Q: The target is a ribbon-helix-helix protein CopG domain-containing protein from Chloroflexota.

Target sequence: MSLTIDVAPELMNPLQQLATERGESVSTIVEQLIADYLREQRHRLLLDEMERFRSRHAELRTQYEGEFIAMRAGHVLDHDYDGSRLYTRMRERFGDVPVLIVEVTDQPEQQFTRLSRQAVQ

Starting minibinder sequence: SGKDYEVRMMGNVFLVKDEDGIEYVVDIVDPNRVEATALNAKEPPTYAEVAELAEAIAEILEENGQSPMLVRRLRINAAIFAAKQ

The predicted pose of the binder on its target:
Amino acid sequence: MSLTIDVAPELMNPLQQLATERGESVSTIVEQLIADYLREQRHRLLLDEMERFRSRHAELRTQYEGEFIAMRAGHVLDHDYDGSRLYTRMRERFGDVPVLIVEVTDQPEQQFTRLSRQAVQ
Amino acid sequence: SGKDYEVRMMGNVFLVKDEDGIEYVVDIVDPNRVEATALNAKEPPTYAEVAELAEAIAEILEENGQSPMLVRRLRINAAIFAAKQ
């Protein structure tokens, strides 16, 4: 099943030329652009939600410490002591909609630094 | 890999900064799907770069006694991306 859309000639002509130069179809180029855009949007939404969780951590800890919560758009959608169970419910209810799933502990996030130990050759 | 990394973890999402200052968002979408975005670069990471990121995160989590399940998922995905080279 595919979607057909109309593309203005001022966009289609350069797309066709690029496709020819790369040895690809216009469809391949457009599908990759859409996939990249959707991934970037997913990550932007997750970054926003991470910041909201960080700013509200003290409040959320009083209510949910020891649980996992599912957050989106500043709202706690659901919670569970079992993160996998929560993840499954979120996938069943919302599909591919980006949802931050995080355990509420005494720290809002964990940070690690790794310094390379690789030998010089 | 031999690169230095700074990793911040919140749930299934990792913010990673490499020694060149490139910042990545890496998330575990499901057991066989890891996605990575380079926030301050024009191109997405290559398959080899995603494999390196996943392996580095797994090693760091394991060294710090973090979730064995996340470590396993990251290593499965590192192997998947490495095989697609």

A: All structures and binding effects here are computed predictions, not measurements.

Q: What does Asp4Glu + Ala36Lys do to the starting binder?

A: It is predicted to diminish binding greatly. Binder loop residue Asp4 originally touches target Leu115 and hydrogen-bonds to the target's Ser116 backbone, while binder Ala36 grazes target Arg39 and His43. The variant cannot be placed reliably, so the cause is unclear. The start remains the running best.

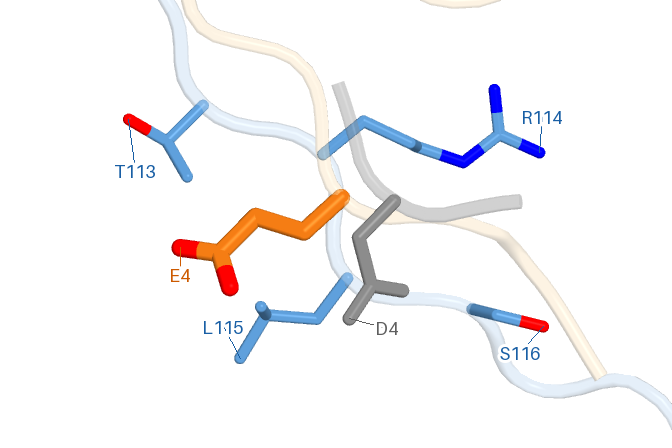
Asp4Glu overlaid on the earlier pose near target Leu115 and Ser116, with the old side chain gray, the new orange and target residues blue. These views use one predicted model apiece and draw its polar contacts as dashes; the text goes by what most predictions agree on, which may be fewer bonds.

Q: How does Glu35Val + Leu70Met fare?

A: This pair is predicted to boost binding and becomes the running best. In the binder's fourth strand, Val35 keeps glutamate's contact with target Arg39 and adds His43, while binder Thr37 gains target Arg39 and Glu40. Binder Met70 makes no lasting contact, so better strand packing is the likelier explanation, though neither replacement is tested alone.

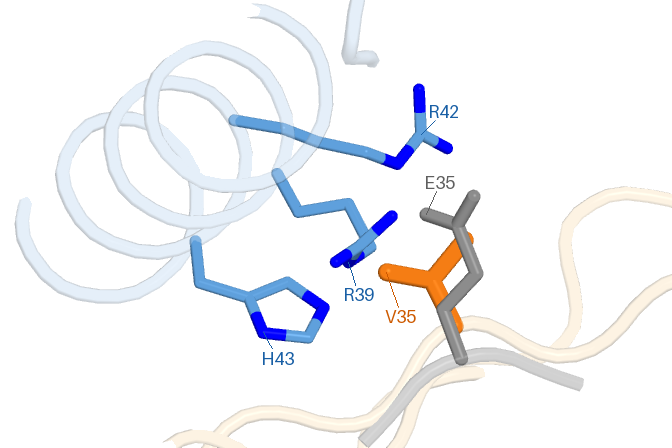
Glu35Val beside target Arg39, Arg42 and His43.

Q: What about adding Asp4Glu + Pro44Asn?

A: Binding is predicted to diminish sharply. Binder loop residue Asn44 gains a hydrogen bond to target Glu40, but Glu4 loses aspartate's bond to the target's Ser116 backbone, resting against Thr113 and Leu115 instead. Both Glu4 variants fare badly, suggesting the shorter acid fits better.

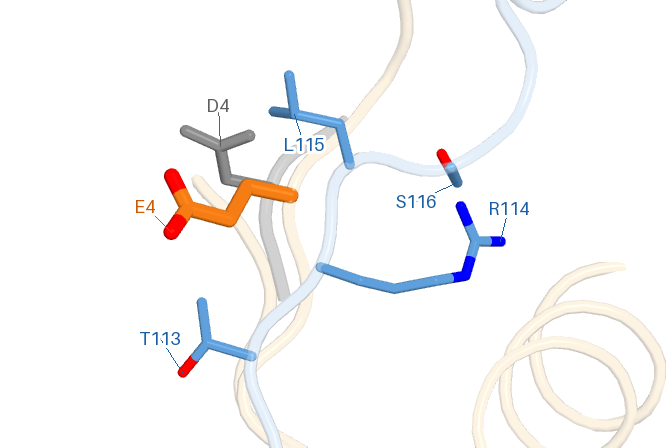
Asp4Glu beside target Thr113, Leu115 and Ser116.

Q: And Val13Glu + Ala36Arg?

A: They are predicted to diminish binding greatly, leaving no dependable pose. Val13, in the binder's second strand, normally sits against target Leu46 and Met50. A charge on that hydrophobic patch is plausibly costly, and binder Arg36 might also repel target Arg39.

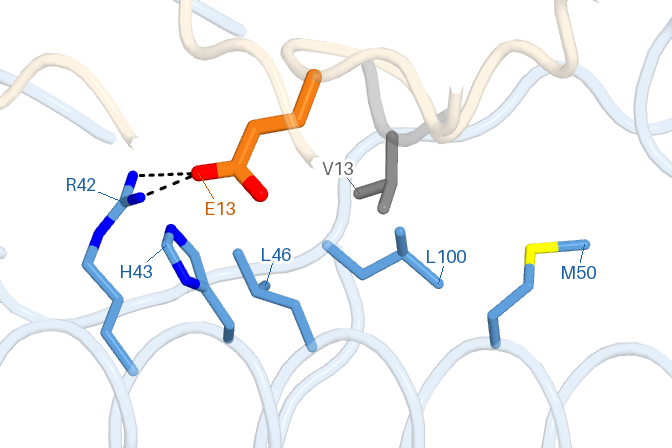
Val13Glu near target Leu46 and Met50.

Q: What happens with Asp27Leu + Gln66Trp?

A: This trial is predicted to diminish binding severely. In the binder's third strand, Asp27 forms a salt bridge with target Arg42 and a hydrogen bond with His43, neither possible for a leucine side chain. Binder Gln66 lies against target Phe112, but the variant's placement is too uncertain to interpret the tryptophan.

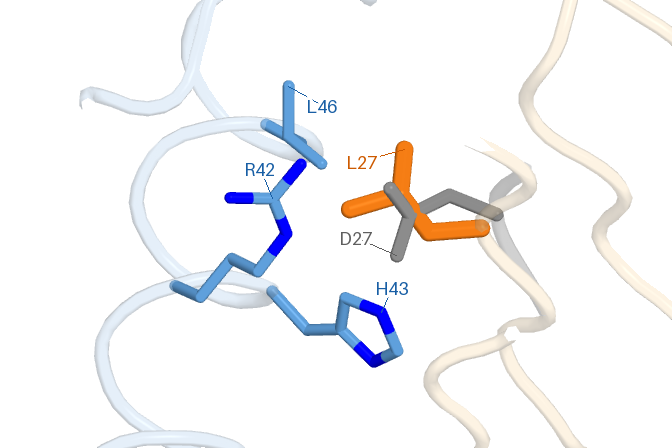
Asp27Leu overlaid on the earlier pose near target Arg42, His43 and Leu46.

Q: How about Met9Lys + Val29Leu?

A: The pair is predicted to diminish binding. In the binder's first strand, Lys9 keeps the backbone bond to target Gln110, but its packing shifts from Gln110 to Phe112. Binder Leu29 preserves valine's contacts with target Arg42 and Tyr87. Binder Thr37 trades its recently gained packing for a hydrogen bond, which may contribute.

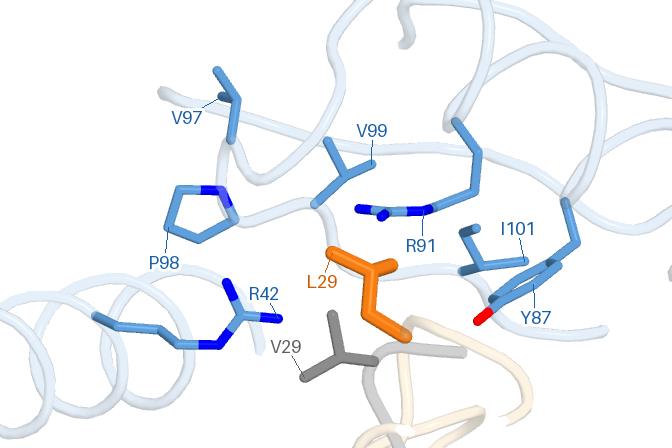
Val29Leu near target Arg42 and Tyr87.

Q: What follows from Tyr5Leu + Val13Ala + Gln66Phe?

A: Together they are predicted to diminish binding greatly. Binder Leu5 adds packing against target Arg114, but Ala13 no longer reaches target Leu46, and Phe66 loses glutamine's contact with target Phe112. Alanine may be too small to cover the hydrophobic patch.

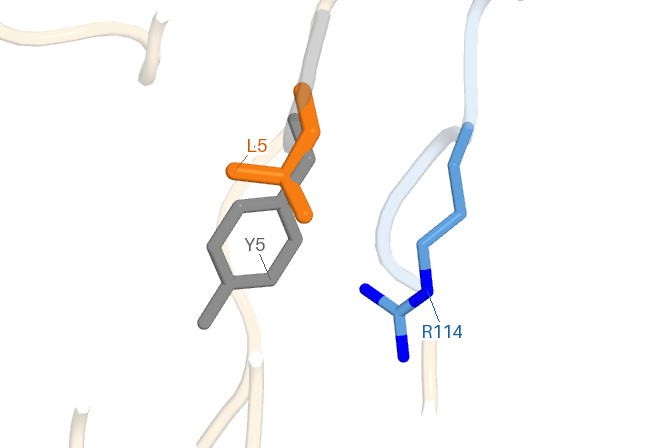
Tyr5Leu beside target Arg114.

Q: And Leu15Val + Glu19His?

A: These replacements are predicted to boost binding and join the running best. The contacts do not explain why: binder Val15, in the second strand, only brushes target Leu47 and Met50, where leucine packs more fully, and binder loop position 19 has no stable target contact either way.

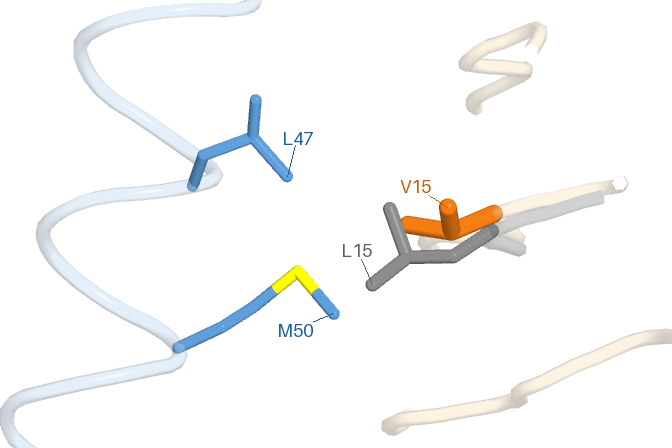
Leu15Val beside target Leu47 and Met50.

Q: What does Glu6Tyr + Val29Ser + Ala36Phe do?

A: It is predicted to diminish binding steeply. Binder Tyr6 gains a hydrogen bond to target Gln111, Ser29 touches target Tyr87 without valine's backbone bond, and Phe36 hardly engages. Binder Asn12 also loses its hydrogen bonds to target Ile101, which may help outweigh the gains.

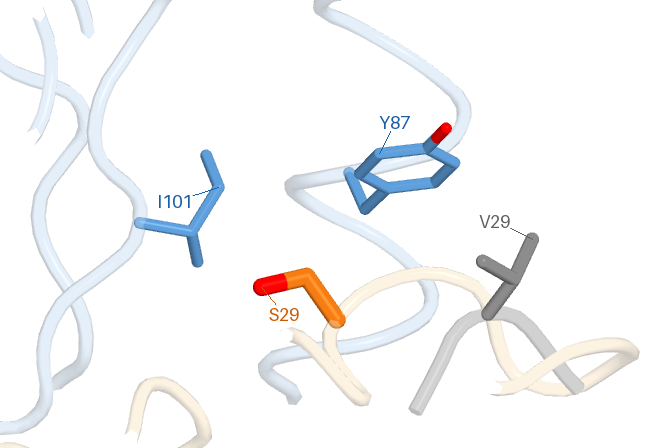
Val29Ser near target Tyr87 and Ile101, with the old binder overlaid on the new pose.

Q: How does Asp27Glu + Val29Ile + Glu63Asp compare?

A: Binding is predicted to diminish greatly. Binder Glu27 and Ile29 keep their predecessors' bonds, but Asp63, in the first helix, loses the salt bridge to target Arg114, perhaps for lack of reach. Binder Asn12 again loses its bonds to target Ile101. Preserving charge and polarity does not guarantee the same fit.

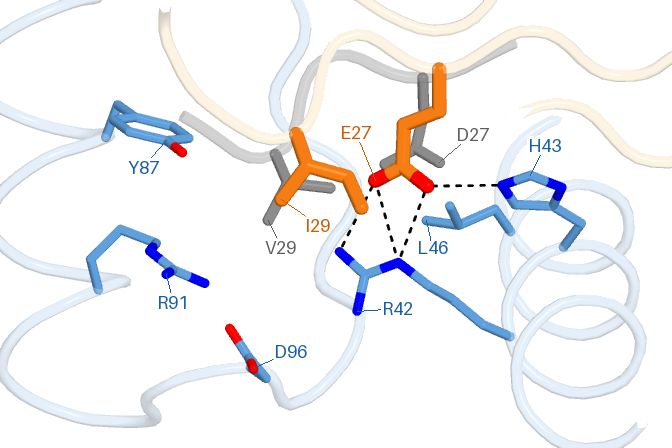
Asp27Glu + Val29Ile near target Arg42, His43 and Tyr87.

Q: What about Met9Gln + Val25Ile + Asp27Glu?

A: This set is predicted to diminish binding. Binder Ile25 retains valine's contacts with target His43 and Leu47, and Glu27 keeps its salt bridge. Binder Gln9, however, loses methionine's packing against target Gln110 and Phe112, suggesting that a polar amide suits this spot less well.

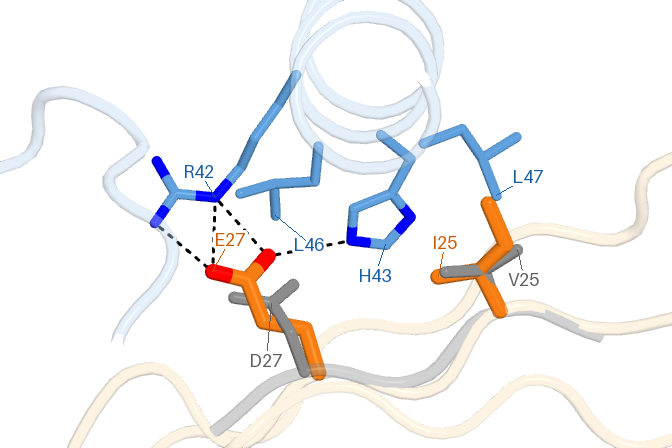
Val25Ile + Asp27Glu near target Arg42, His43 and Leu47.

Q: And Val7Ala + Asn12Val + Arg33Met?

A: They are predicted to diminish binding sharply. Binder Ala7 keeps its backbone pairing with target Phe112, but Val12 loses asparagine's hydrogen bonds to target Ile101, and neutral Met33 gives up the salt bridge to target Asp96. Either polar loss could matter.

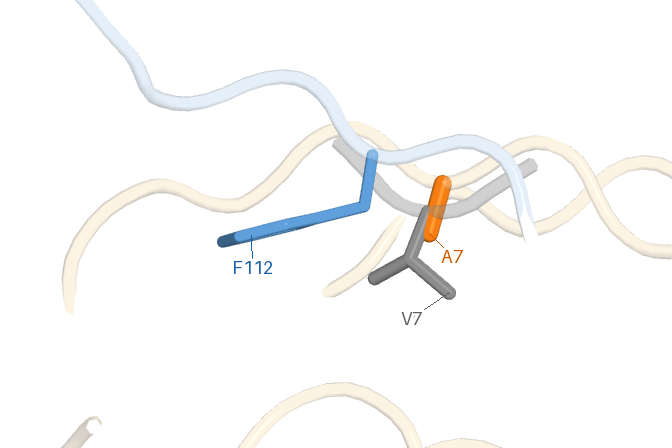
Val7Ala beside target Phe112.

Q: What comes of Met9Gln + Arg33Lys + Ala36Val?

A: The combination is predicted to diminish binding. Binder Lys33 preserves the bridge to target Asp96, and Val36 gains a backbone bond to target Arg39. Binder Gln9 again sheds methionine's packing, a plausible cause, although binder Asp30 also loses a bond to target Tyr87.

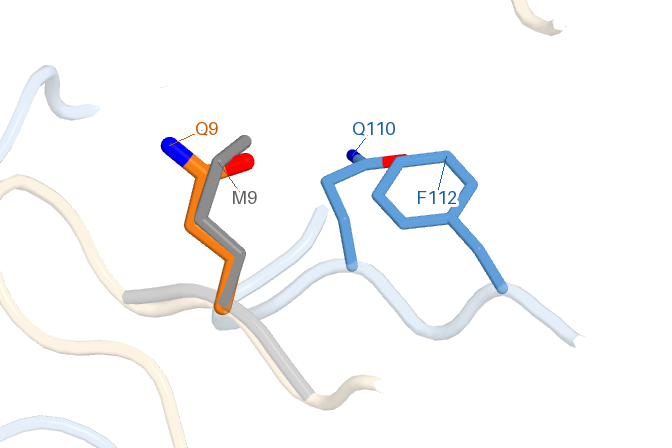
Met9Gln beside target Gln110 and Phe112.

Q: How does Glu6Lys + Arg33Lys + Arg73Trp fare?

A: It is predicted to boost binding, and all three enter the running best. In the binder's second helix, Trp73 rests against target Tyr87, where arginine makes no lasting contact. Binder Lys33 still pairs with target Asp96, and Lys6, like glutamate, only skims the target. Binder Asn12 adds a bond to the target's Val99 backbone. The aromatic contact may help offset two lost hydrogen bonds to target Tyr87, but no replacement earns the credit alone.

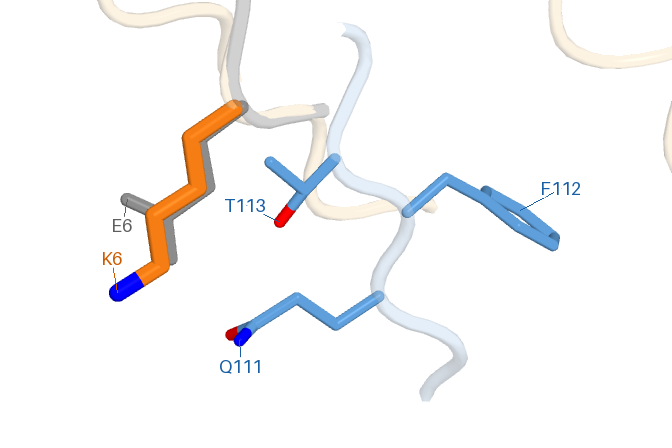
Glu6Lys near target Gln111, Phe112 and Thr113.

Q: What happens with Val13Ala + Val15Leu?

A: Binding is predicted to diminish greatly. Binder Ala13 again loses target Leu46, while Leu15 gives up valine's current contact with target Met50 and merely grazes Leu47. Poorer coverage of the hydrophobic patch is a reasonable inference.

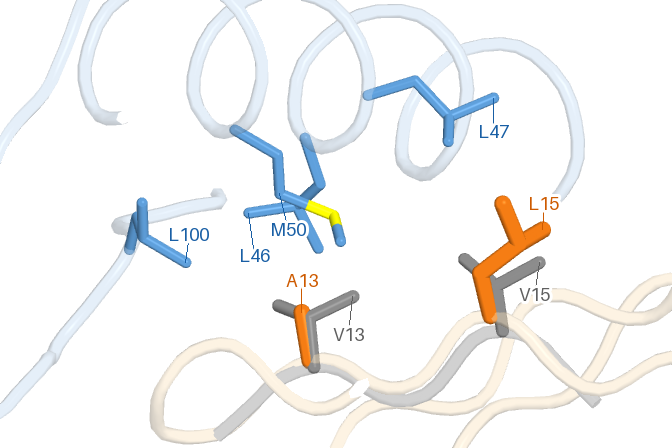
Val13Ala + Val15Leu near target Leu46, Leu47 and Met50.

Q: And Lys3Ala + Val25Ile + Ala56Met?

A: This trial is predicted to leave binding about unchanged, so the running best stays. Binder Ala3 and Ile25 add backbone bonds to target Ser116 and His43, respectively, and binder Met56 settles against target Arg114. Losses elsewhere, including binder Val35's bond to target His43, may cancel these gains.

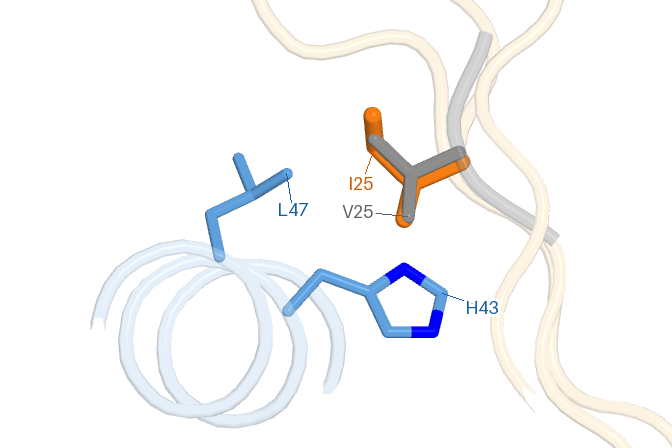
Val25Ile beside target His43 and Leu47.

Q: Which design is best overall?

A: The one carrying Glu6Lys + Leu15Val + Glu19His + Arg33Lys + Glu35Val + Leu70Met + Arg73Trp, which together are predicted to boost binding greatly over the start, with a confidently modelled interface.

Final sequence: SGKDYKVRMMGNVFVVKDHDGIEYVVDIVDPNKVVATALNAKEPPTYAEVAELAEAIAEILEENGQSPMMVRWLRINAAIFAAKQ

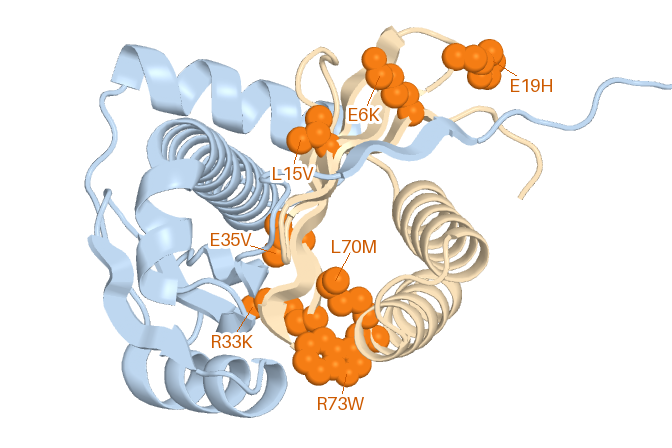
The final complex, with the target pale blue, the binder pale orange and side chains that differ from the start as orange spheres.

Q: What does this target want from a binder?

A: The predictions favor a strand whose backbone, at binder positions 5, 7 and 9, pairs with target Arg114, Phe112 and Gln110, with methionine at 9. They also favor hydrophobic cover for the target helix bearing Leu46, Leu47 and Met50, supplied by binder Met10, Val13, Val15 and Val25. Valine at binder position 35, against target His43, and tryptophan at 73, against target Tyr87, each accompany a predicted boost.

The favored polar contacts are binder Asp4 with target Ser116, Asn12 with the target's Ile101 backbone, Asp27 with target Arg42 and His43, and a positive residue at 33 with target Asp96.

On the binder, the predictions discourage lengthening Asp4 or Asp27, shortening Glu63, shrinking or charging Val13, making Met9 polar, enlarging Ala36, and swapping those polar contacts for hydrophobic side chains. Because every trial combines replacements, each of these preferences remains an inference.